The target is a Myb-like domain-containing protein from Candidatus Woesearchaeota.

Target sequence: MKQRQELIRPWTSEEEDLLRKTYPTTSDEEIRRIFGRSIESIKGKVYRLRIRRDWRVIKEKLSRKTKERWARIKEGQKNTS

Starting minibinder sequence: SEEERQIERILRAAVRRYGSLEAFIRAGDDDLSKDAELAAEVGITEEELEGVRQAIREVYEELSPEQREFFRAMVEGQ

Every structure and outcome here is a computed prediction, not a laboratory measurement.

Problem. The first round changes glutamine 67 to asparagine in binder helix 5. Gln67 rests against target Arg52, Arg53 and Ile58 and hydrogen-bonds to the Arg53 backbone. Can this variant out-bind the starting design?

Solution. Yes, it is predicted to, and it becomes the template, the design on which further mutations are made. Asn67 gives up target Ile58, keeps the other contacts and adds a hydrogen bond to the backbone of target Ile51. The shorter amide probably fits this loop's backbone better.

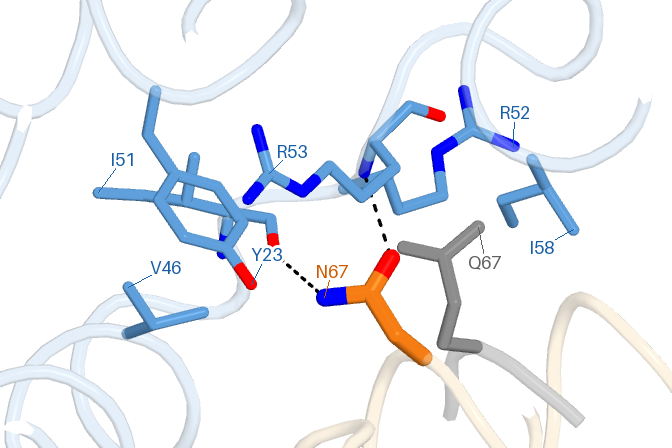
Glutamine 67 (gray) to asparagine (orange), with target residues including Ile51, Arg52 and Arg53 in blue. Throughout, dashed lines are the polar contacts of just the one model drawn; the discussion ignores those that don't recur across predictions.

Problem. This round changes glutamate 3 to serine in binder helix 1 and serine 64 to threonine in a binder loop. Glu3 forms a salt bridge with target Lys67, while Ser64 grazes target Lys43 and Val46. Is the variant predicted to bind more strongly than the template?

Solution. Yes, it appears to, and both mutations are kept. Ser3 hydrogen-bonds to target Ser63, and Thr64 settles against target Val46 and Tyr47, plausibly helped by its extra methyl group. Either mutation, or both, could supply the gain.

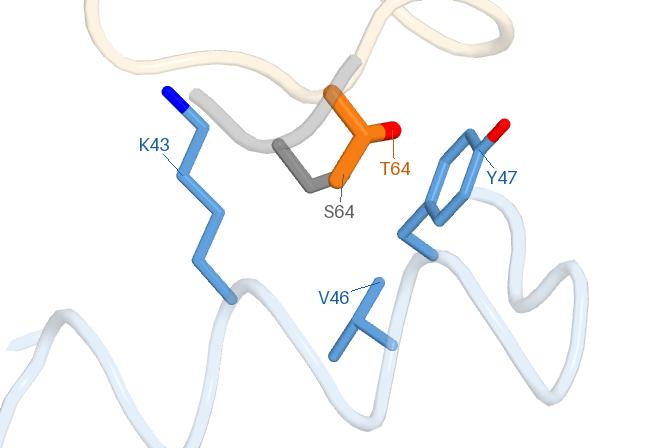
Serine 64 to threonine, beside target Lys43, Val46 and Tyr47.

Problem. Take glutamate 48 to glutamine in binder helix 4, with phenylalanine 70 to tyrosine in helix 5. Glu48 lies against target Trp70 and hydrogen-bonds to it through its own backbone; binder Phe70 touches target Arg52, Trp55 and Ile58. Is the pair deleterious to binding?

Solution. No, it is predicted to be neutral, and the template stands. Both new residues keep the old contacts. A backbone hydrogen bond needs no side-chain charge, and tyrosine preserves the aromatic ring, which may explain the tolerance.

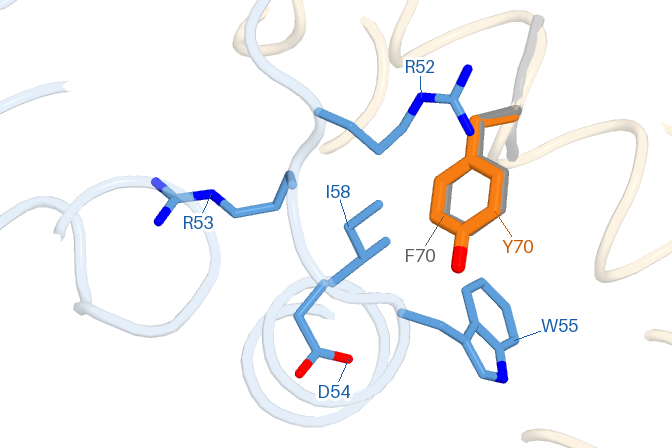
Phenylalanine 70 to tyrosine, with target Arg52, Trp55 and Ile58.

Problem. Next comes phenylalanine 71 to glutamate, in binder helix 5, where the ring leans on target Trp55 and Ile58. Would this variant lose grip on the target?

Solution. Yes, its predicted grip loosens, so Phe71 stays. Glu71 finds no lasting partner, and binder Val75 also loses target Trp55. A carboxylate prefers water and is probably a poor cover for this hydrophobic patch.

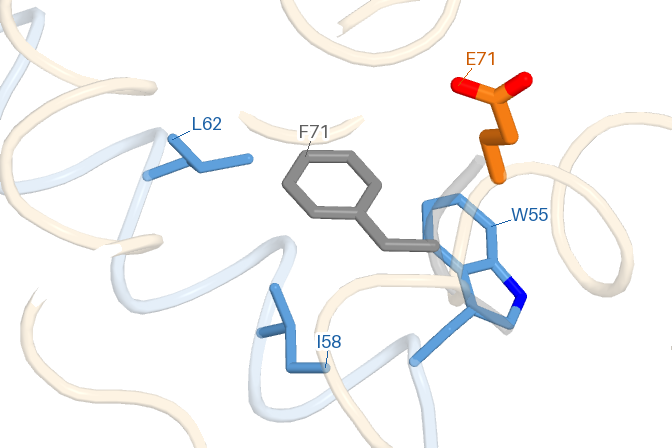
Phenylalanine 71 to glutamate, with target Trp55, Ile58 and Leu62.

Problem. Consider glutamate 58 to proline in binder helix 4. Glu58 forms salt bridges with target Lys65 and Arg69. Can the variant out-bind the template?

Solution. No, it is predicted to fall short and is set aside. Pro58 makes no stable contact, and binder Leu11 parts from target Leu62. The missing salt bridges may matter, but proline also lacks the backbone NH that a helix uses, so distortion is a plausible cause.

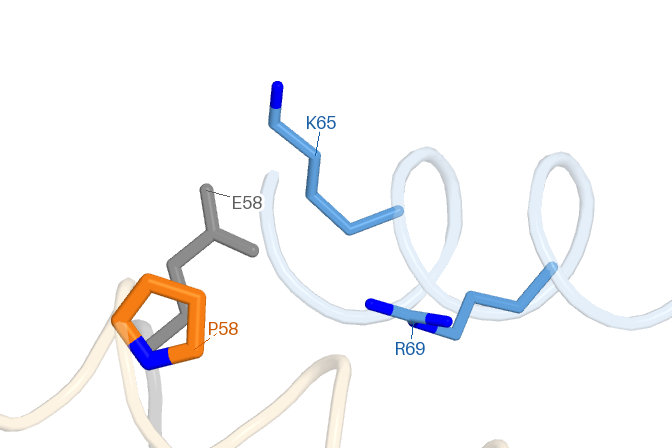
Glutamate 58 to proline, with target Lys65 and Arg69.

Problem. In the binder loop, leucine 63 to phenylalanine comes with threonine 64 to serine. Leu63 only brushes target Lys43, Arg53 and Ile58, while Thr64 rests on target Val46 and Tyr47. Is the variant predicted to bind more strongly?

Solution. No, it appears to bind much more weakly, and neither mutation is kept. Phe63 meets target Ile58, but Ser64 has no firm contact, and binder Asn67 loses its hydrogen bond to target Ile51. The loop may sit less well, though the blame cannot be divided between the mutations.

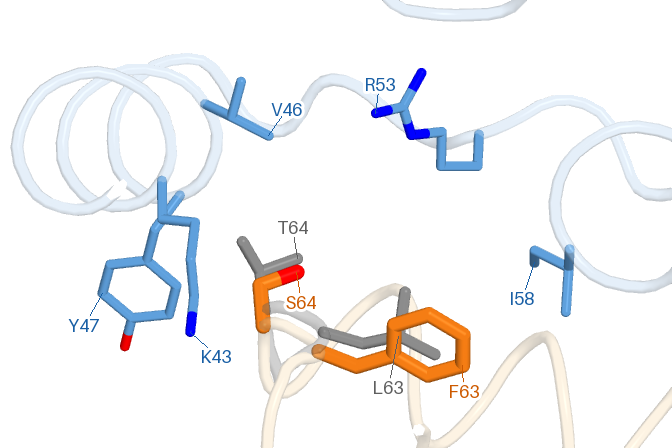
Leucine 63 to phenylalanine and threonine 64 to serine, with target Val46, Tyr47 and Ile58.

Problem. Binder helix 4 now takes glutamate 48 to tyrosine and glutamate 58 to tryptophan. Glu48 engages target Trp70, and Glu58 pairs with target Lys65 and Arg69. Are these mutations deleterious to binding?

Solution. Yes, severely so in the prediction, and both are dropped. Neither aromatic residue holds a contact, the binder shifts position, and its Gln6 and Ile44 leave target Trp70. Added bulk may be responsible, but this round alone cannot say at which position.

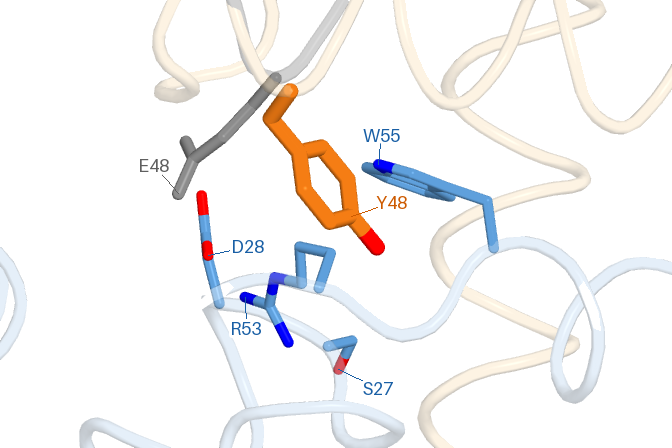
Glutamate 48 to tyrosine, with the old binder overlaid on the new pose and target Ser27, Asp28, Arg53 and Trp55 drawn.

Problem. Suppose the only mutation is leucine 63 to threonine, at the binder loop position that skims target Lys43, Arg53 and Ile58. Would the variant lose grip?

Solution. Yes, its modelled grip loosens sharply, so Leu63 remains. Thr63 merely grazes target Lys43. Nearby, binder Thr64 loses target Val46, and binder Glu66 loses its salt bridge to target Arg50. Leucine may therefore help position its neighbours despite touching little itself.

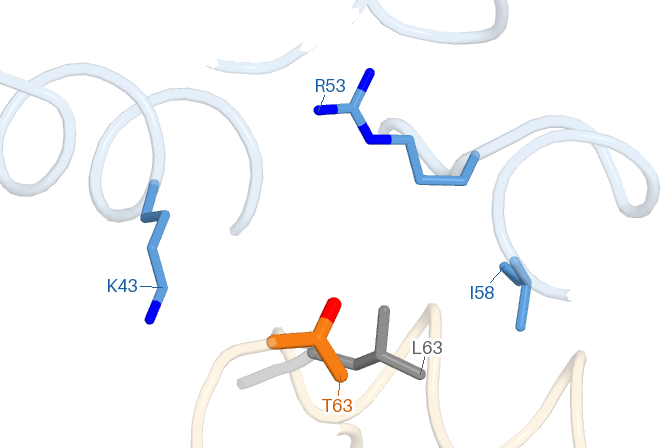
Leucine 63 to threonine, with target Lys43, Arg53 and Ile58.

Problem. Now glutamate 58 to tryptophan comes alone, replacing the binder's salt-bridge partner for target Lys65 and Arg69. Can this variant out-bind the template?

Solution. No, the prediction is a tie, and the template is unchanged. Trp58 lies along target Lys61 and Lys65, whose hydrocarbon stems may offer packing that offsets the lost salt bridges. This suggests that the earlier double mutant suffers from Tyr48, alone or in combination, and that proline's cost involves more than lost charge.

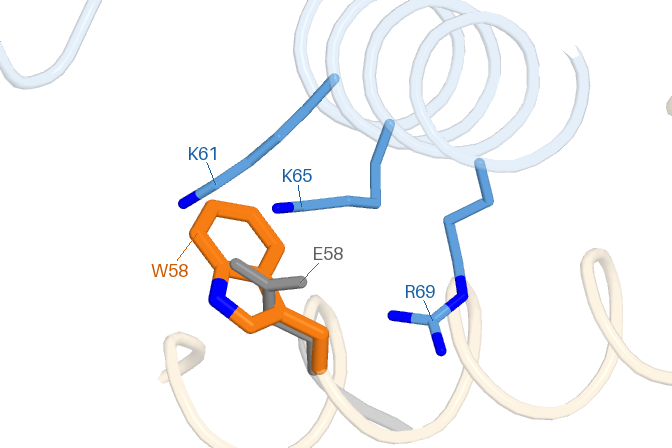
Glutamate 58 to tryptophan, with target Lys61, Lys65 and Arg69.

Problem. This round changes methionine 74 to isoleucine in binder helix 5, where Met74 touches target Trp55. Is the variant predicted to bind more strongly?

Solution. No, it appears comparable, and Met74 stays. Ile74 touches the same tryptophan, so either hydrophobic side chain seems adequate against that ring.

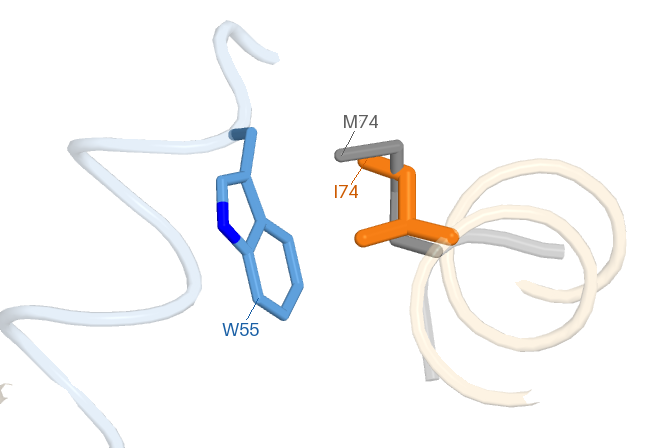
Methionine 74 to isoleucine, beside target Trp55.

Problem. Near the start of binder helix 5, the mutation is glutamate 66 to aspartate. Glu66 lies against target Arg50 and forms a salt bridge with it. Is shortening it deleterious to binding?

Solution. No, it is predicted to be advantageous, and Asp66 joins the template. The salt bridge survives without the packing, and far away binder Glu47 gains a hydrogen bond to target Gln77. A shorter side chain may give up less freedom on pairing, but the contacts do not clearly explain the gain.

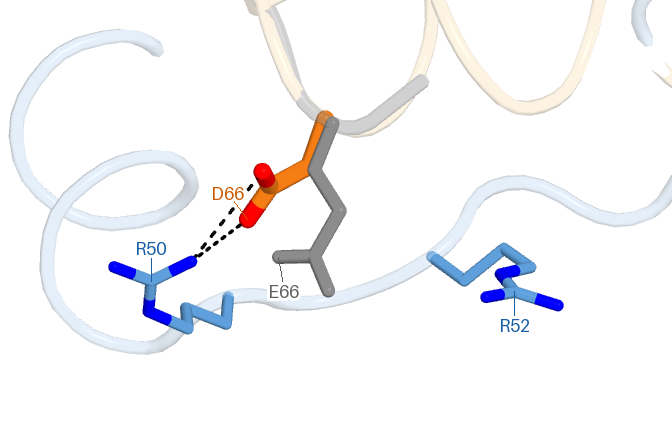
Glutamate 66 to aspartate, with target Arg50 and Arg52.

Problem. Take valine 59 to tyrosine in binder helix 4. Val59 sits against target Lys61 and Leu62. If this variant were made, would it lose grip?

Solution. No, its computed grip stays about the same, and Val59 is retained. Tyr59 keeps those partners and also reaches target Ile58 and Lys65. There seems to be room for a ring, though the wider contact brings no clear benefit.

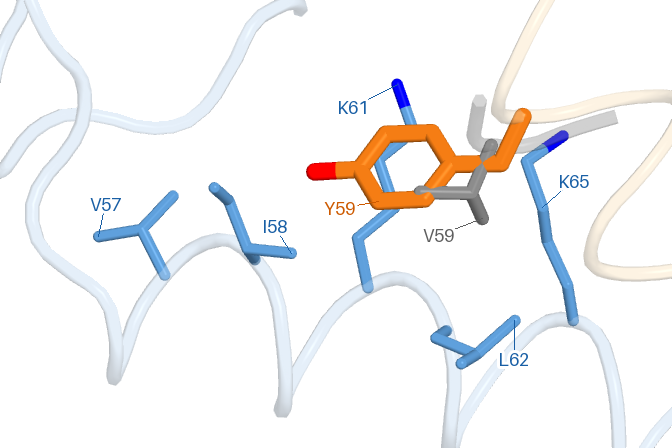
Valine 59 to tyrosine, with target Ile58, Lys61, Leu62 and Lys65.

Problem. The binder loop receives leucine 63 to tryptophan. In the present template, Leu63 makes only glancing contact with target Lys43 and Ile58. Can the variant out-bind the template?

Solution. No, it is predicted to fall far short and is discarded. Trp63 reaches target Thr26, Ser27, Arg53, Val57, Ile58 and Lys61, and its backbone hydrogen-bonds to Arg53. Yet binder Glu8 loses its hydrogen bond to target Trp55, and binder Leu11 leaves target Leu62. Accommodating the large ring probably disturbs the fit elsewhere.

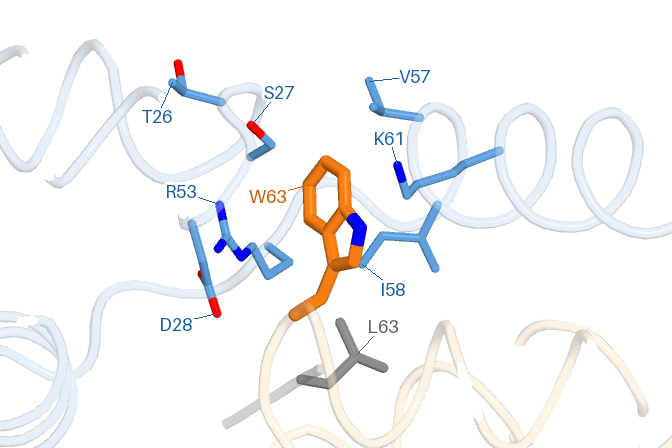
Leucine 63 to tryptophan, with the old binder overlaid on the new pose and target Thr26, Ser27, Arg53, Ile58 and Lys61 drawn.

Problem. Here glutamate 48 to aspartate accompanies phenylalanine 70 to glutamate, in binder helices 4 and 5. Glu48 contacts target Trp70, while binder Phe70 covers target Arg52, Trp55 and Ile58. Is the variant predicted to bind more strongly?

Solution. No, it appears far weaker, and the template stands. Asp48 preserves the old contacts, whereas Glu70 forms a salt bridge with target Arg52 but abandons Trp55 and Ile58. Lost hydrophobic packing is a plausible cause, although neither mutation is tested alone.

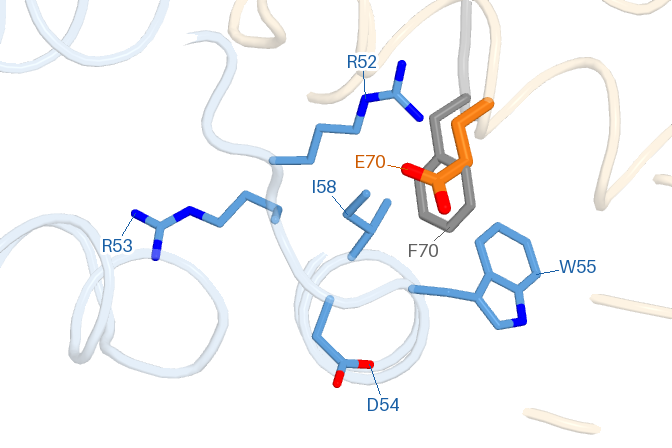
Phenylalanine 70 to glutamate, with target Arg52, Trp55 and Ile58.

Problem. Consider glutamine 6 to glutamate in binder helix 1, where Gln6 leans on target Trp70. Is this deleterious to binding?

Solution. No, it is computed to be neutral, and it is not adopted. Glu6 has no persistent contact with the target, which suggests that glutamine's touch on the tryptophan contributes little.

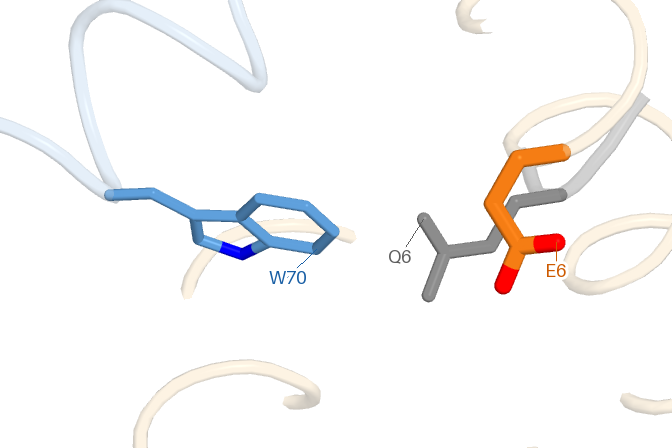
Glutamine 6 to glutamate, near target Trp70.

Problem. This round changes threonine 64 to isoleucine in the binder loop. Thr64 now nestles against target Lys43, Val46 and Tyr47. Would the variant lose grip?

Solution. Yes, its grip is expected to loosen, so Thr64 stays. Ile64 touches the same residues, leaving the result unexplained by those contacts. Perhaps threonine's smaller size or its hydroxyl better suits the turn into helix 5.

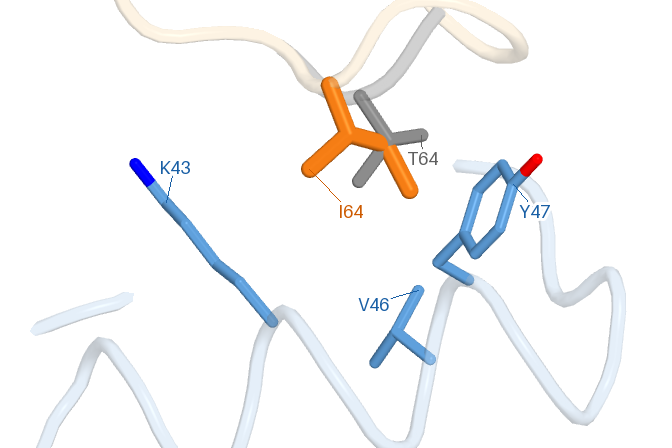
Threonine 64 to isoleucine, with target Lys43, Val46 and Tyr47.

Problem. Now take leucine 63 to alanine, trimming the binder loop residue that lightly touches target Lys43 and Ile58. Can this variant out-bind the template?

Solution. No, it falls short in the prediction, and Leu63 is kept. Ala63 makes no stable contact. With smaller, polar and bulkier replacements all faring worse, leucine's particular size and shape probably support the loop.

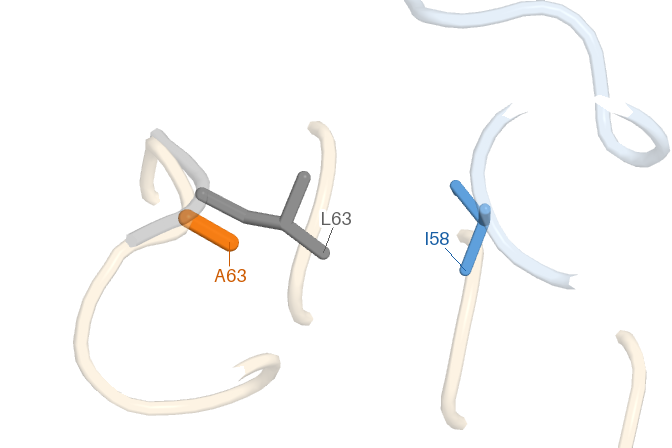
Leucine 63 to alanine, near target Ile58.

Problem. In binder helix 4, the mutation is alanine 55 to tyrosine. Ala55 sits against target Lys65 and Thr66. Is the variant predicted to bind more strongly?

Solution. No, it appears to bind much more weakly, so Ala55 remains. Tyr55 touches target Lys65 and Arg69 but not Thr66, and binder Ser3, Glu8 and Leu11 lose contacts with target Ser63, Trp55 and Leu62, respectively. The ring likely wedges apart surfaces that alanine allows to meet.

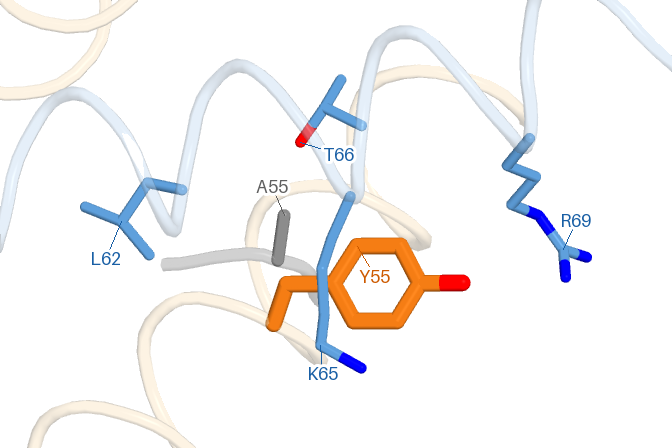
Alanine 55 to tyrosine, with target Leu62, Lys65, Thr66 and Arg69.

Problem. Take glutamine 6 to isoleucine, at the position in binder helix 1 that touches target Trp70. Is this deleterious to binding?

Solution. No, the predicted effect is neutral, and Gln6 stays. Although hydrophobic, Ile6 does not settle on the tryptophan. As with glutamate, the contact seems dispensable.

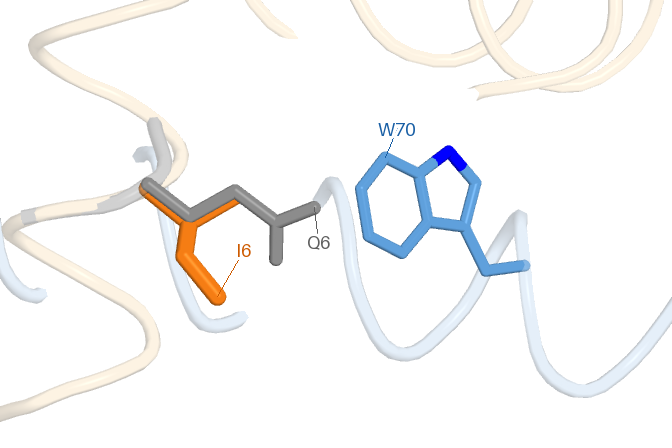
Glutamine 6 to isoleucine, near target Trp70.

The best design overall carries glutamate 3 to serine, serine 64 to threonine, glutamate 66 to aspartate and glutamine 67 to asparagine. It is predicted to bind far better than the starting design, with a confidently modelled interface.

Final sequence: SESERQIERILRAAVRRYGSLEAFIRAGDDDLSKDAELAAEVGITEEELEGVRQAIREVYEELTPDNREFFRAMVEGQ

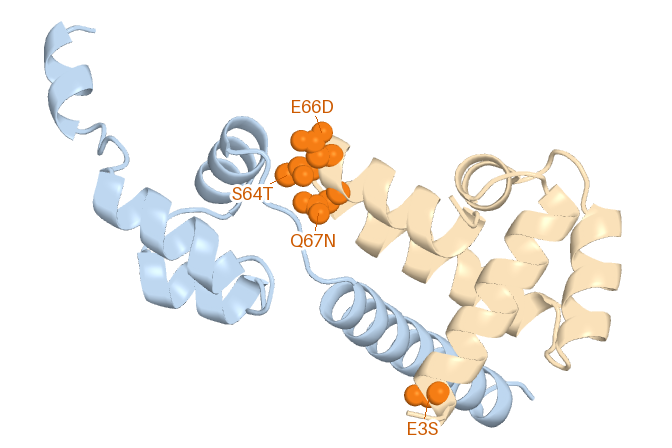
The whole final complex, with the target in pale blue, the binder in pale orange and the side chains that differ from the start as orange spheres.

What, then, does this target want? The predictions favor hydrophobic cover for target Trp55 and Ile58, supplied by aromatic rings at binder positions 70 and 71, with methionine or isoleucine at 74. Along the target loop from Arg50 to Arg53, they favor short polar side chains: binder Asp66 for the salt bridge and Asn67 for hydrogen bonds to the backbone. In the binder's own loop, they favor leucine at 63 and threonine at 64, the latter facing target Val46 and Tyr47.

Against the target helix bearing Leu62, Thr66 and Trp70, the modelled interface uses binder Ile7, Ile10, Leu11, Ile44, Val52 and Ile56, all untested by mutation, together with a small residue at 55. Binder position 6 is tolerant, and 58 and 59 accept an aromatic ring without clear gain.

The predictions disfavor glutamate at binder position 71, proline at 58, tyrosine at 55, isoleucine at 64 and every replacement tried at 63. Glutamate at 70 and tyrosine at 48 are also suspect, though each appears only alongside another mutation. Throughout, the predictions favor side chains that fit without displacing the rest of the interface over those that simply touch more of the target.